# Mutating a nanobody against clostridial glucose-6-phosphate isomerase

An arginine on a helix, with a glutamate as its immediate neighbour, marked this site on the target, glucose-6-phosphate isomerase from Clostridia. The binder was a 126-residue nanobody. Every structure and binding verdict here came from prediction, not measurement.

Target sequence: MILGKHFTLEASGLLTFAGGVLAPEPDIRRLADVLPVLYADVPPSDRPLYYMYRGVCLEKDRELYQQHDIRYDITVLLPGTIGKEYIKTVGHFHPLKPHSSETYPEYYEVLDGEAIYLLQKNNRSGEVEEIMAVEAKKGDKVFIPPAYGHVTINPGSQPLVMANLIESHFSSLYGPFREKRGAAYYYLEGEDGKGDFVKNTHYQNSVALKMVAAPNLSQPINIVKNKSLYEAFVAEPEAFKILK

Starting nanobody: EVQLVESGGGVVQPGGSLRLSCAASGFPLYGYEMYWYRQAAGIERELIASIFGETDKNYVDSVKGRFTISRDNSENTMYLQMNSLRAEDTGLYYCARLIESSVNPYRPISDLPYYWGQGTLVTVSS

This is the structural model for those sequences.
Amino acid sequence: MILGKHFTLEASGLLTFAGGVLAPEPDIRRLADVLPVLYADVPPSDRPLYYMYRGVCLEKDRELYQQHDIRYDITVLLPGTIGKEYIKTVGHFHPLKPHSSETYPEYYEVLDGEAIYLLQKNNRSGEVEEIMAVEAKKGDKVFIPPAYGHVTINPGSQPLVMANLIESHFSSLYGPFREKRGAAYYYLEGEDGKGDFVKNTHYQNSVALKMVAAPNLSQPINIVKNKSLYEAFVAEPEAFKILK
Amino acid sequence: EVQLVESGGGVVQPGGSLRLSCAASGFPLYGYEMYWYRQAAGIERELIASIFGETDKNYVDSVKGRFTISRDNSENTMYLQMNSLRAEDTGLYYCARLIESSVNPYRPISDLPYYWGQGTLVTVSS
Repeated sequence: MILGKHFTLEASGLLTFAGGVLAPEPDIRRLADVLPVLYADVPPSDRPLYYMYRGVCLEKDRELYQQHDIRYDITVLLPGTIGKEYIKTVGHFHPLKPHSSETYPEYYEVLDGEAIYLLQKNNRSGEVEEIMAVEAKKGDKVFIPPAYGHVTINPGSQPLVMANLIESHFSSLYGPFREKRGAAYYYLEGEDGKGDFVKNTHYQNSVALKMVAAPNLSQPINIVKNKSLYEAFVAEPEAFKILK
Repeated sequence: EVQLVESGGGVVQPGGSLRLSCAASGFPLYGYEMYWYRQAAGIERELIASIFGETDKNYVDSVKGRFTISRDNSENTMYLQMNSLRAEDTGLYYCARLIESSVNPYRPISDLPYYWGQGTLVTVSS
């Protein structure tokens, strides 16, 4: 999927898809849906924060995605803040794969704008074992390993357009982040308009946040640099077996 | 206190339709992942559908295209619209919500602890 060719971003943040693209109506996350994980205690409202198009493909590729039980989603996070906090996803963990000790992983890419992927691994008692902020820009790919929950933050002034490859049938687990009012850190706008990470005191540990740029992370799948995750999957779907 | 009460079960012929309801109290339904499970005689409970937010919905393959999960926030009620019913859909249907303090990604979702309703019986027979 290529922005400007297969779909376009409207001023509202909604997408318009070209002919030959199969896409559902978007899931809309509104302020009311995100309240349990926000830094600030603000009134609920119907203000949209992000749009999720779950299962986007070219019509010709539909059977390929179905045969492999893989889905390509496109998400648009609007820019701005709620109080001081940059707009972010609710965040979630993934369940175990059937008959396995590993949870489902996920692969993200940034199609336009900027992202911070906040990756958090908890121990079995629910305390933070590891927390990493991955900075990503257009063209960058970010793998979410097994056992990591994640929150995506839009730190920029433009809409973030991102996509993911994921196993198509599992349900996400939102409870761990809701129980703790979010991830281990919040990303807040400072007085200069620069972002700053602030600890979430609902967690009892002091694990330090690691900052990493996406290009400095090793990739579990060798993807040609100018190929989207969509193109890479269609060309070699077996390489993405790790997602299942 | 969290309470879930199912209703709408009954006897229906193959190809028929039923709409199940799950009335929730003690928490706002819209803020939680909600689940429908079913249990046929002699079999463990099977997850069949889930919902979070307005449109984040998932279904097992055996019901996809025939069953629709939905909610009404003003009534704090979740629904399961069941169309094109088959004999194998016969069973006791439960709505459920995870106990969040016990949620942990190292356990299968079907083994996590839930608040359960009492169930409503659906019988599909000619």

Numbering ran sequentially along each chain, without an antibody scheme. In the starting model, which served as the first baseline, binder Glu33 and Glu100 formed salt bridges with target Arg178. The binder's CDR2 loop met target Asp27, Arg29 and Tyr174, while CDR3 lay across target Phe93, Leu96 and Leu173.

## Round 1: E100D

E100D, in CDR3, yielded a binder predicted to grip the target more firmly than the baseline. The shorter acid kept its salt bridge to target Arg178 and stayed against Gly175 and near Glu179, but stopped packing against the arginine.

Elsewhere, binder Tyr30 gained contact with target Pro44, while hydrogen bonds to target Gly175, His169 and Asn122 disappeared. The contacts did not clearly explain the gain. E100D was carried forward.

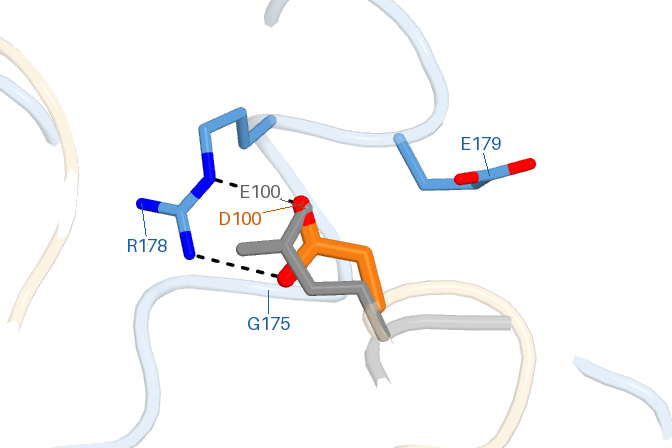
E100D beside target Gly175, Arg178 and Glu179, with the old side chain gray, the new one orange and target residues blue. Here and below, any dashes link polar atoms that lie close in one sampled model; some don't hold up in repeat predictions, and the text doesn't count them.

## Round 2: E33F/F52R

Carrying E33F/F52R, the binder formed a far weaker predicted interaction than the baseline and could not be placed reliably. In CDR1, Glu33 had paired with target Arg178 and bonded to the Tyr174 backbone. In CDR2, Phe52 had rested against target Arg29, Val90 and Tyr174. Removing the acid or bringing positive charge toward Arg29 could each have been responsible.

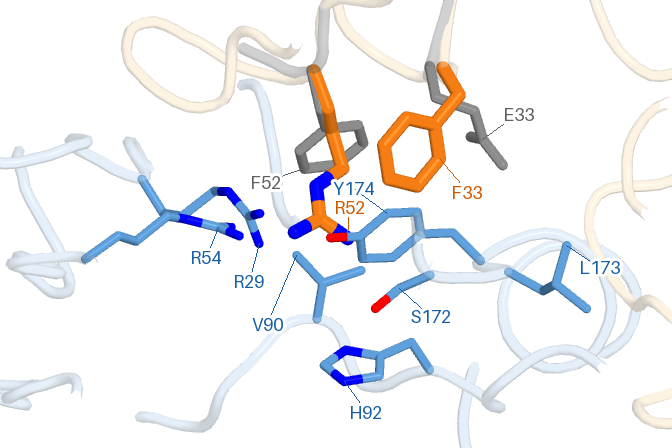
E33F/F52R overlaid on the earlier pose, near target Arg29, Val90 and Tyr174.

## Round 3: Y30W/E33D

With Y30W/E33D in CDR1, computed binding was far weaker than the baseline's, and the binder's position was uncertain. Binder Tyr30 had touched target Ala32, Leu35 and Pro44. Tryptophan may have been too bulky there, or Asp33 too short to reach target Arg178 despite retaining the charge.

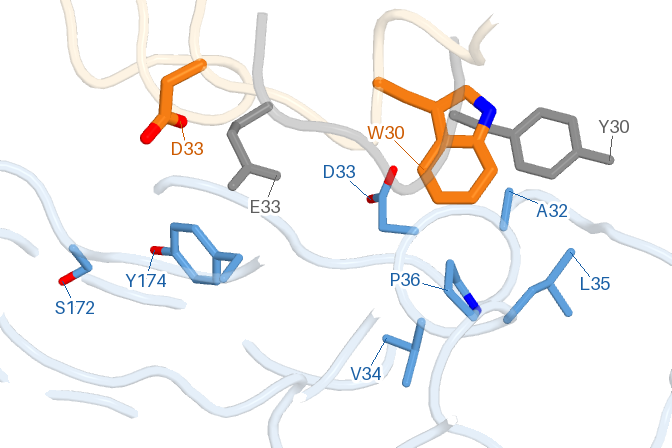
Y30W/E33D with target Ala32, Leu35 and Tyr174.

## Round 4: D100R

The binder with D100R was a far weaker predicted hit than the baseline, with no dependable docking. Reversing the charge removed an acidic partner of target Arg178 and probably introduced repulsion, which the nearby target Glu179 apparently could not offset.

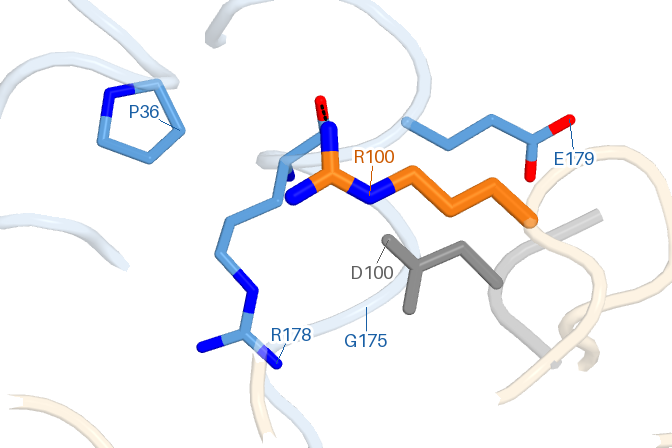
D100R with target Gly175, Arg178 and Glu179.

## Round 5: D100Q

D100Q gave a binder expected to hold the target far less firmly than the baseline, again without a trustworthy arrangement. Glutamine resembles the original glutamate in size but is neutral, suggesting that the salt bridge to target Arg178 was what mattered here.

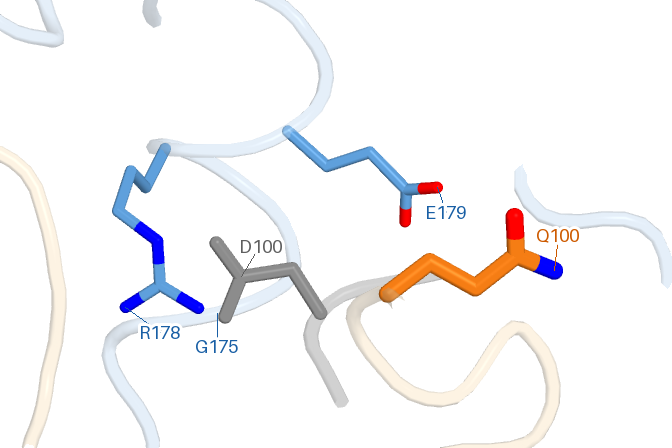
D100Q beside target Gly175, Arg178 and Glu179.

## Round 6: P105Y/I109S

Carrying P105Y/I109S in CDR3, the binder had a far weaker modelled interaction than the baseline, and its orientation was unresolved. Binder Pro105 had leaned on target Phe93 and shared a backbone hydrogen bond with Leu96, while binder Ile109 had covered target Leu173. Losing either proline's rigidity or isoleucine's nonpolar surface might have unsettled the loop.

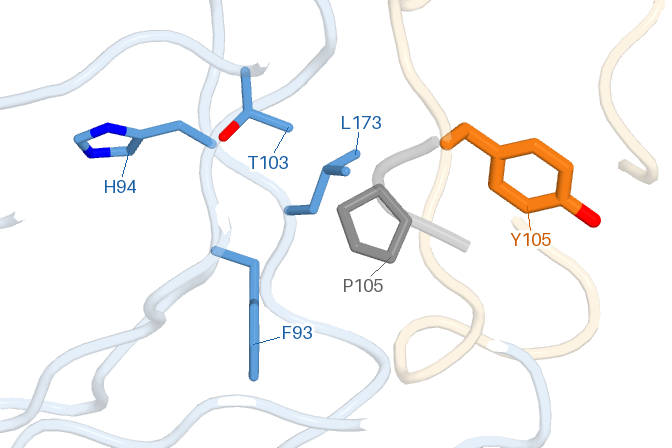
P105Y overlaid on the earlier pose, near target Phe93, His94 and Leu173.

## Round 7: I109H

With I109H in place, predicted binding fell far below the baseline, and no credible complex emerged. Histidine's polar ring was presumably a poor replacement for an aliphatic side chain against target Leu173.

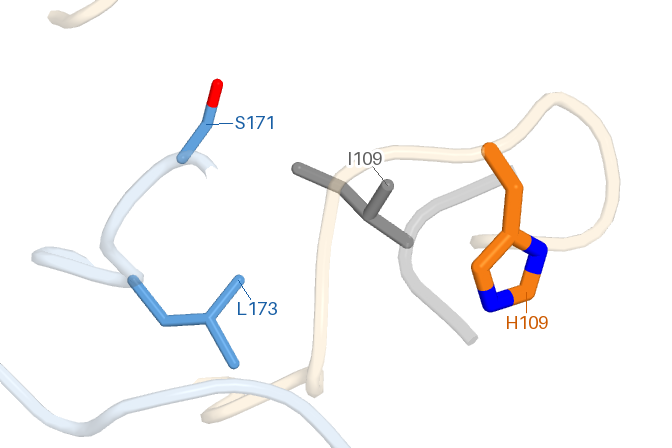
I109H overlaid on the earlier pose, beside target Ser171 and Leu173.

## Round 8: Y35F/F52H

The Y35F/F52H binder was a far weaker computed hit than the baseline and lacked a reliable placement. Tyr35, in CDR1, had made no consistent target contact, so suspicion fell on losing Phe52's packing against target Arg29, Val90 and Tyr174. A structural role for the Tyr35 hydroxyl remained possible.

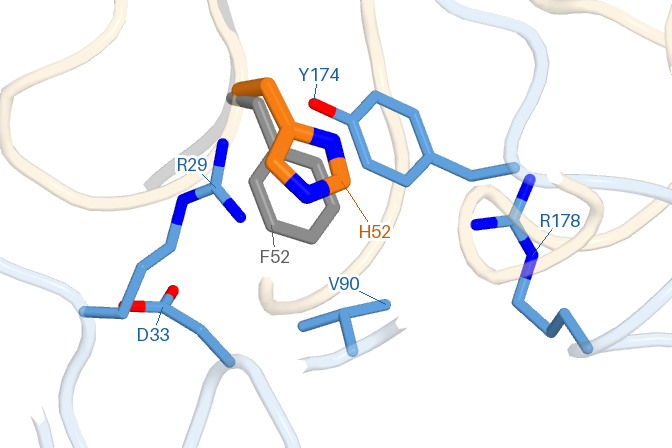
F52H overlaid on the earlier pose, among target Arg29, Val90 and Tyr174.

## Round 9: T55L

T55L, in CDR2, yielded a binder predicted to grip far less firmly than the baseline, with its contacts undetermined. Threonine had sat against Asp27 on a target strand, and the larger, nonpolar leucine may have crowded that carboxylate without offering it a hydrogen bond.

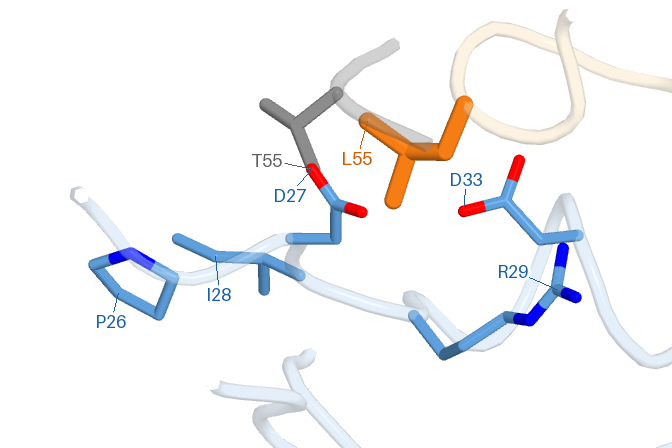
T55L with target Pro26, Asp27 and Ile28.

## Round 10: T55S

Carrying T55S, the binder formed a far stronger predicted interaction than the baseline. Serine kept the packing against target Asp27 and added a hydrogen bond, which threonine had made in the starting design but not in the baseline. Dropping the methyl group perhaps let the hydroxyl align better.

Hydrogen bonds to the target's Gly175 and Asn122 backbones also returned, although contacts with its Pro44 and Val90 lapsed. T55S joined E100D in the baseline.

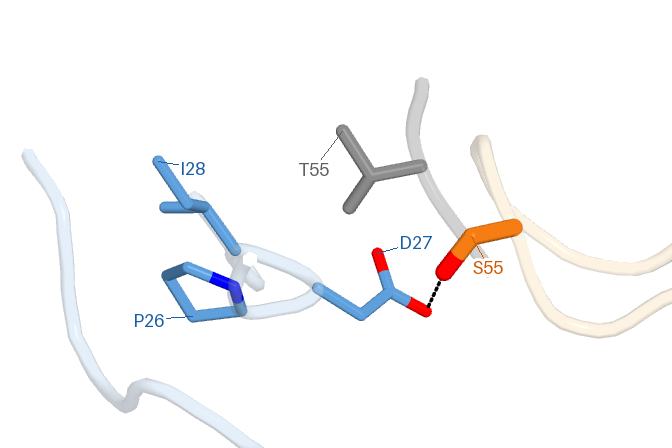
T55S beside target Pro26, Asp27 and Ile28.

## Round 11: N58W/Y106V

With N58W/Y106V in place, modelled binding was far weaker than the baseline's, and the geometry was unclear. Asn58 in CDR2 had hydrogen-bonded to target Ser171. Tyr106 in CDR3 had bonded to the target's Asn122 backbone and lain along Asn122, Asn123 and Arg124. Disrupting either set of contacts could have explained the drop.

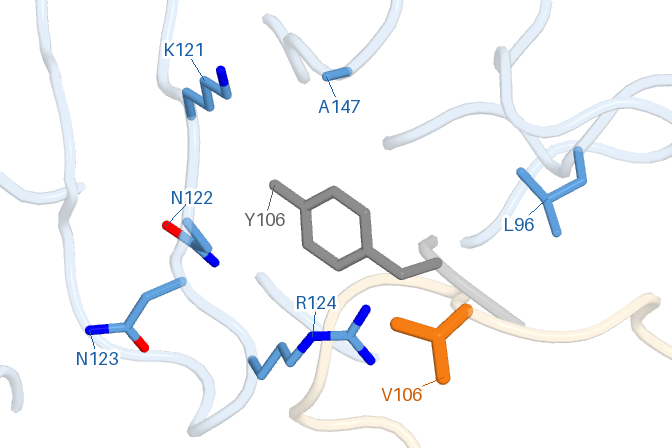
Y106V with target Asn122, Asn123 and Arg124.

## Round 12: Y30R/R107E

The binder with Y30R/R107E was a stronger predicted hit than the baseline. Both old residues had only grazed the target. Binder Arg30 now met target Ala32 and formed a salt bridge with Asp33, despite lying near the target's own Arg30. In CDR3, Glu107 paired with target Arg124. Better charge matching was the likely cause, though neither mutation was tested alone. Both were kept.

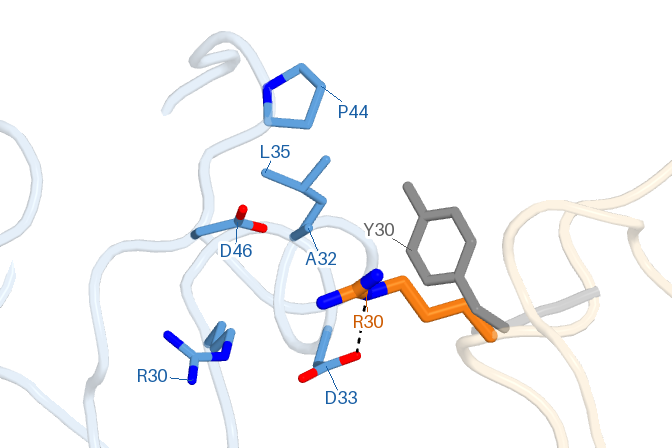
Y30R near the target's Arg30, Ala32 and Asp33.

## Round 13: I109L

I109L produced a binder expected to grip about as firmly as the baseline. Leucine only brushed target Leu173, yet fared much better than histidine had, suggesting that nonpolar character mattered more than close packing. Ile109 stayed.

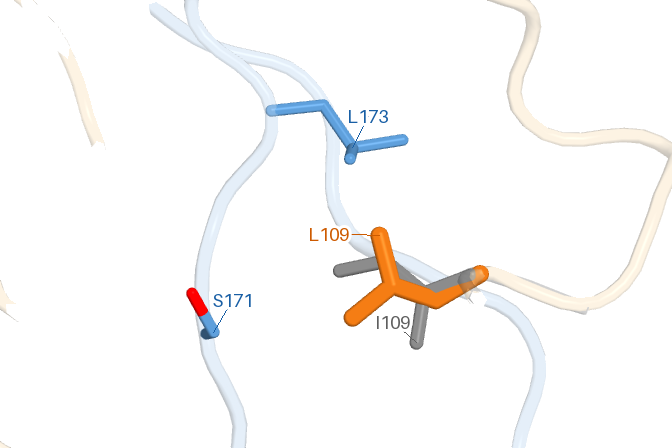
I109L with target Ser171 and Leu173.

## Round 14: Y106D

Carrying Y106D, the binder formed a weaker computed interaction than the baseline. Aspartate gained a salt bridge to target Arg124 but gave up tyrosine's bond to the Asn122 backbone and its packing along Asn123 and Arg124. The charge pair apparently did not repay those losses.

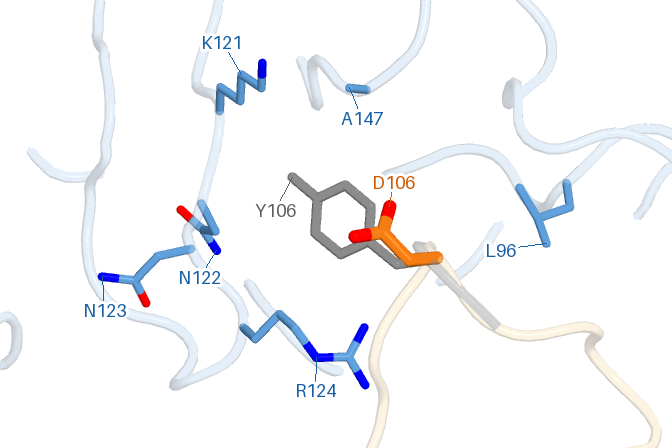
Y106D beside target Asn122, Asn123 and Arg124.

## Round 15: N58H/I109P

With N58H/I109P in place, predicted binding was weaker than the baseline's. Binder His58 kept the bond to the target's Phe170 backbone and reached that of His169, but no longer hydrogen-bonded to Ser171. Binder Pro109 touched target Pro95 instead of Leu173. Either exchange could have carried the cost.

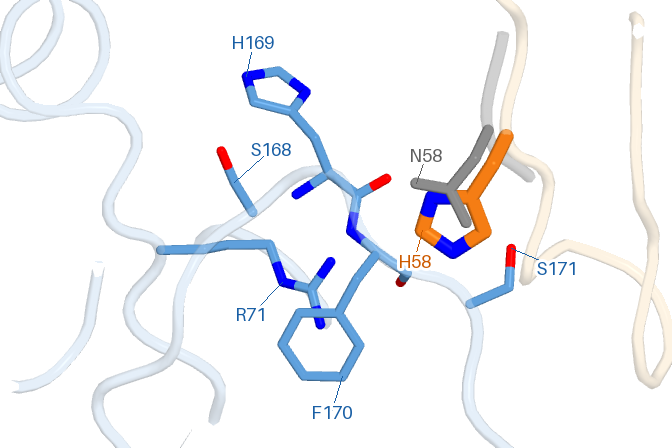
N58H with target His169, Phe170 and Ser171.

## The final design and what the site favored

The best design carried Y30R/T55S/D100 at the mutated sites in its three loops, together with Glu107; relative to the start, that was Y30R/T55S/E100D/R107E. Its interface was modelled with confidence, and its predicted binding was far stronger than the starting nanobody's.

Final sequence: EVQLVESGGGVVQPGGSLRLSCAASGFPLRGYEMYWYRQAAGIERELIASIFGESDKNYVDSVKGRFTISRDNSENTMYLQMNSLRAEDTGLYYCARLIDSSVNPYEPISDLPYYWGQGTLVTVSS

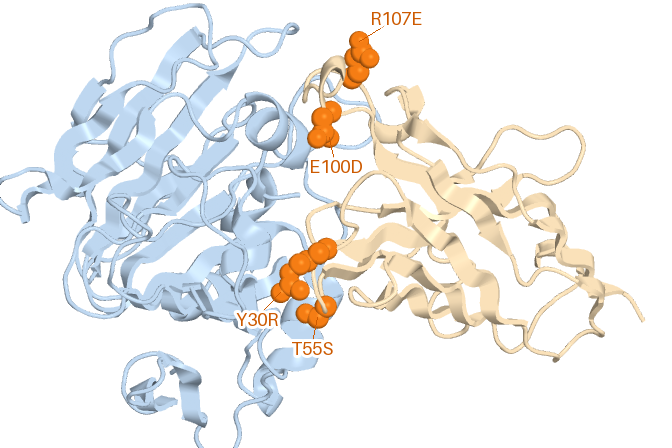
The final complex, with the target pale blue, the binder pale orange and the side chains changed from the start as orange spheres.

The predictions favored acids facing target Arg178, with aspartate preferred at binder position 100 and glutamate retained at 33. They also favored a small hydroxyl at 55 for target Asp27, tyrosine at 106 along the target's Asn122 to Arg124 stretch, and isoleucine or leucine at 109 near target Leu173.

Paired mutations gave less direct support for the binder's Glu33, Phe52, Asn58 and Pro105, and for its Arg30 and Glu107 opposite target Asp33 and Arg124. The models argued against a neutral or positive residue at binder position 100, nonpolar bulk at 55, a polar side chain at 109, and trading the aromatic contacts of Tyr106 for a salt bridge.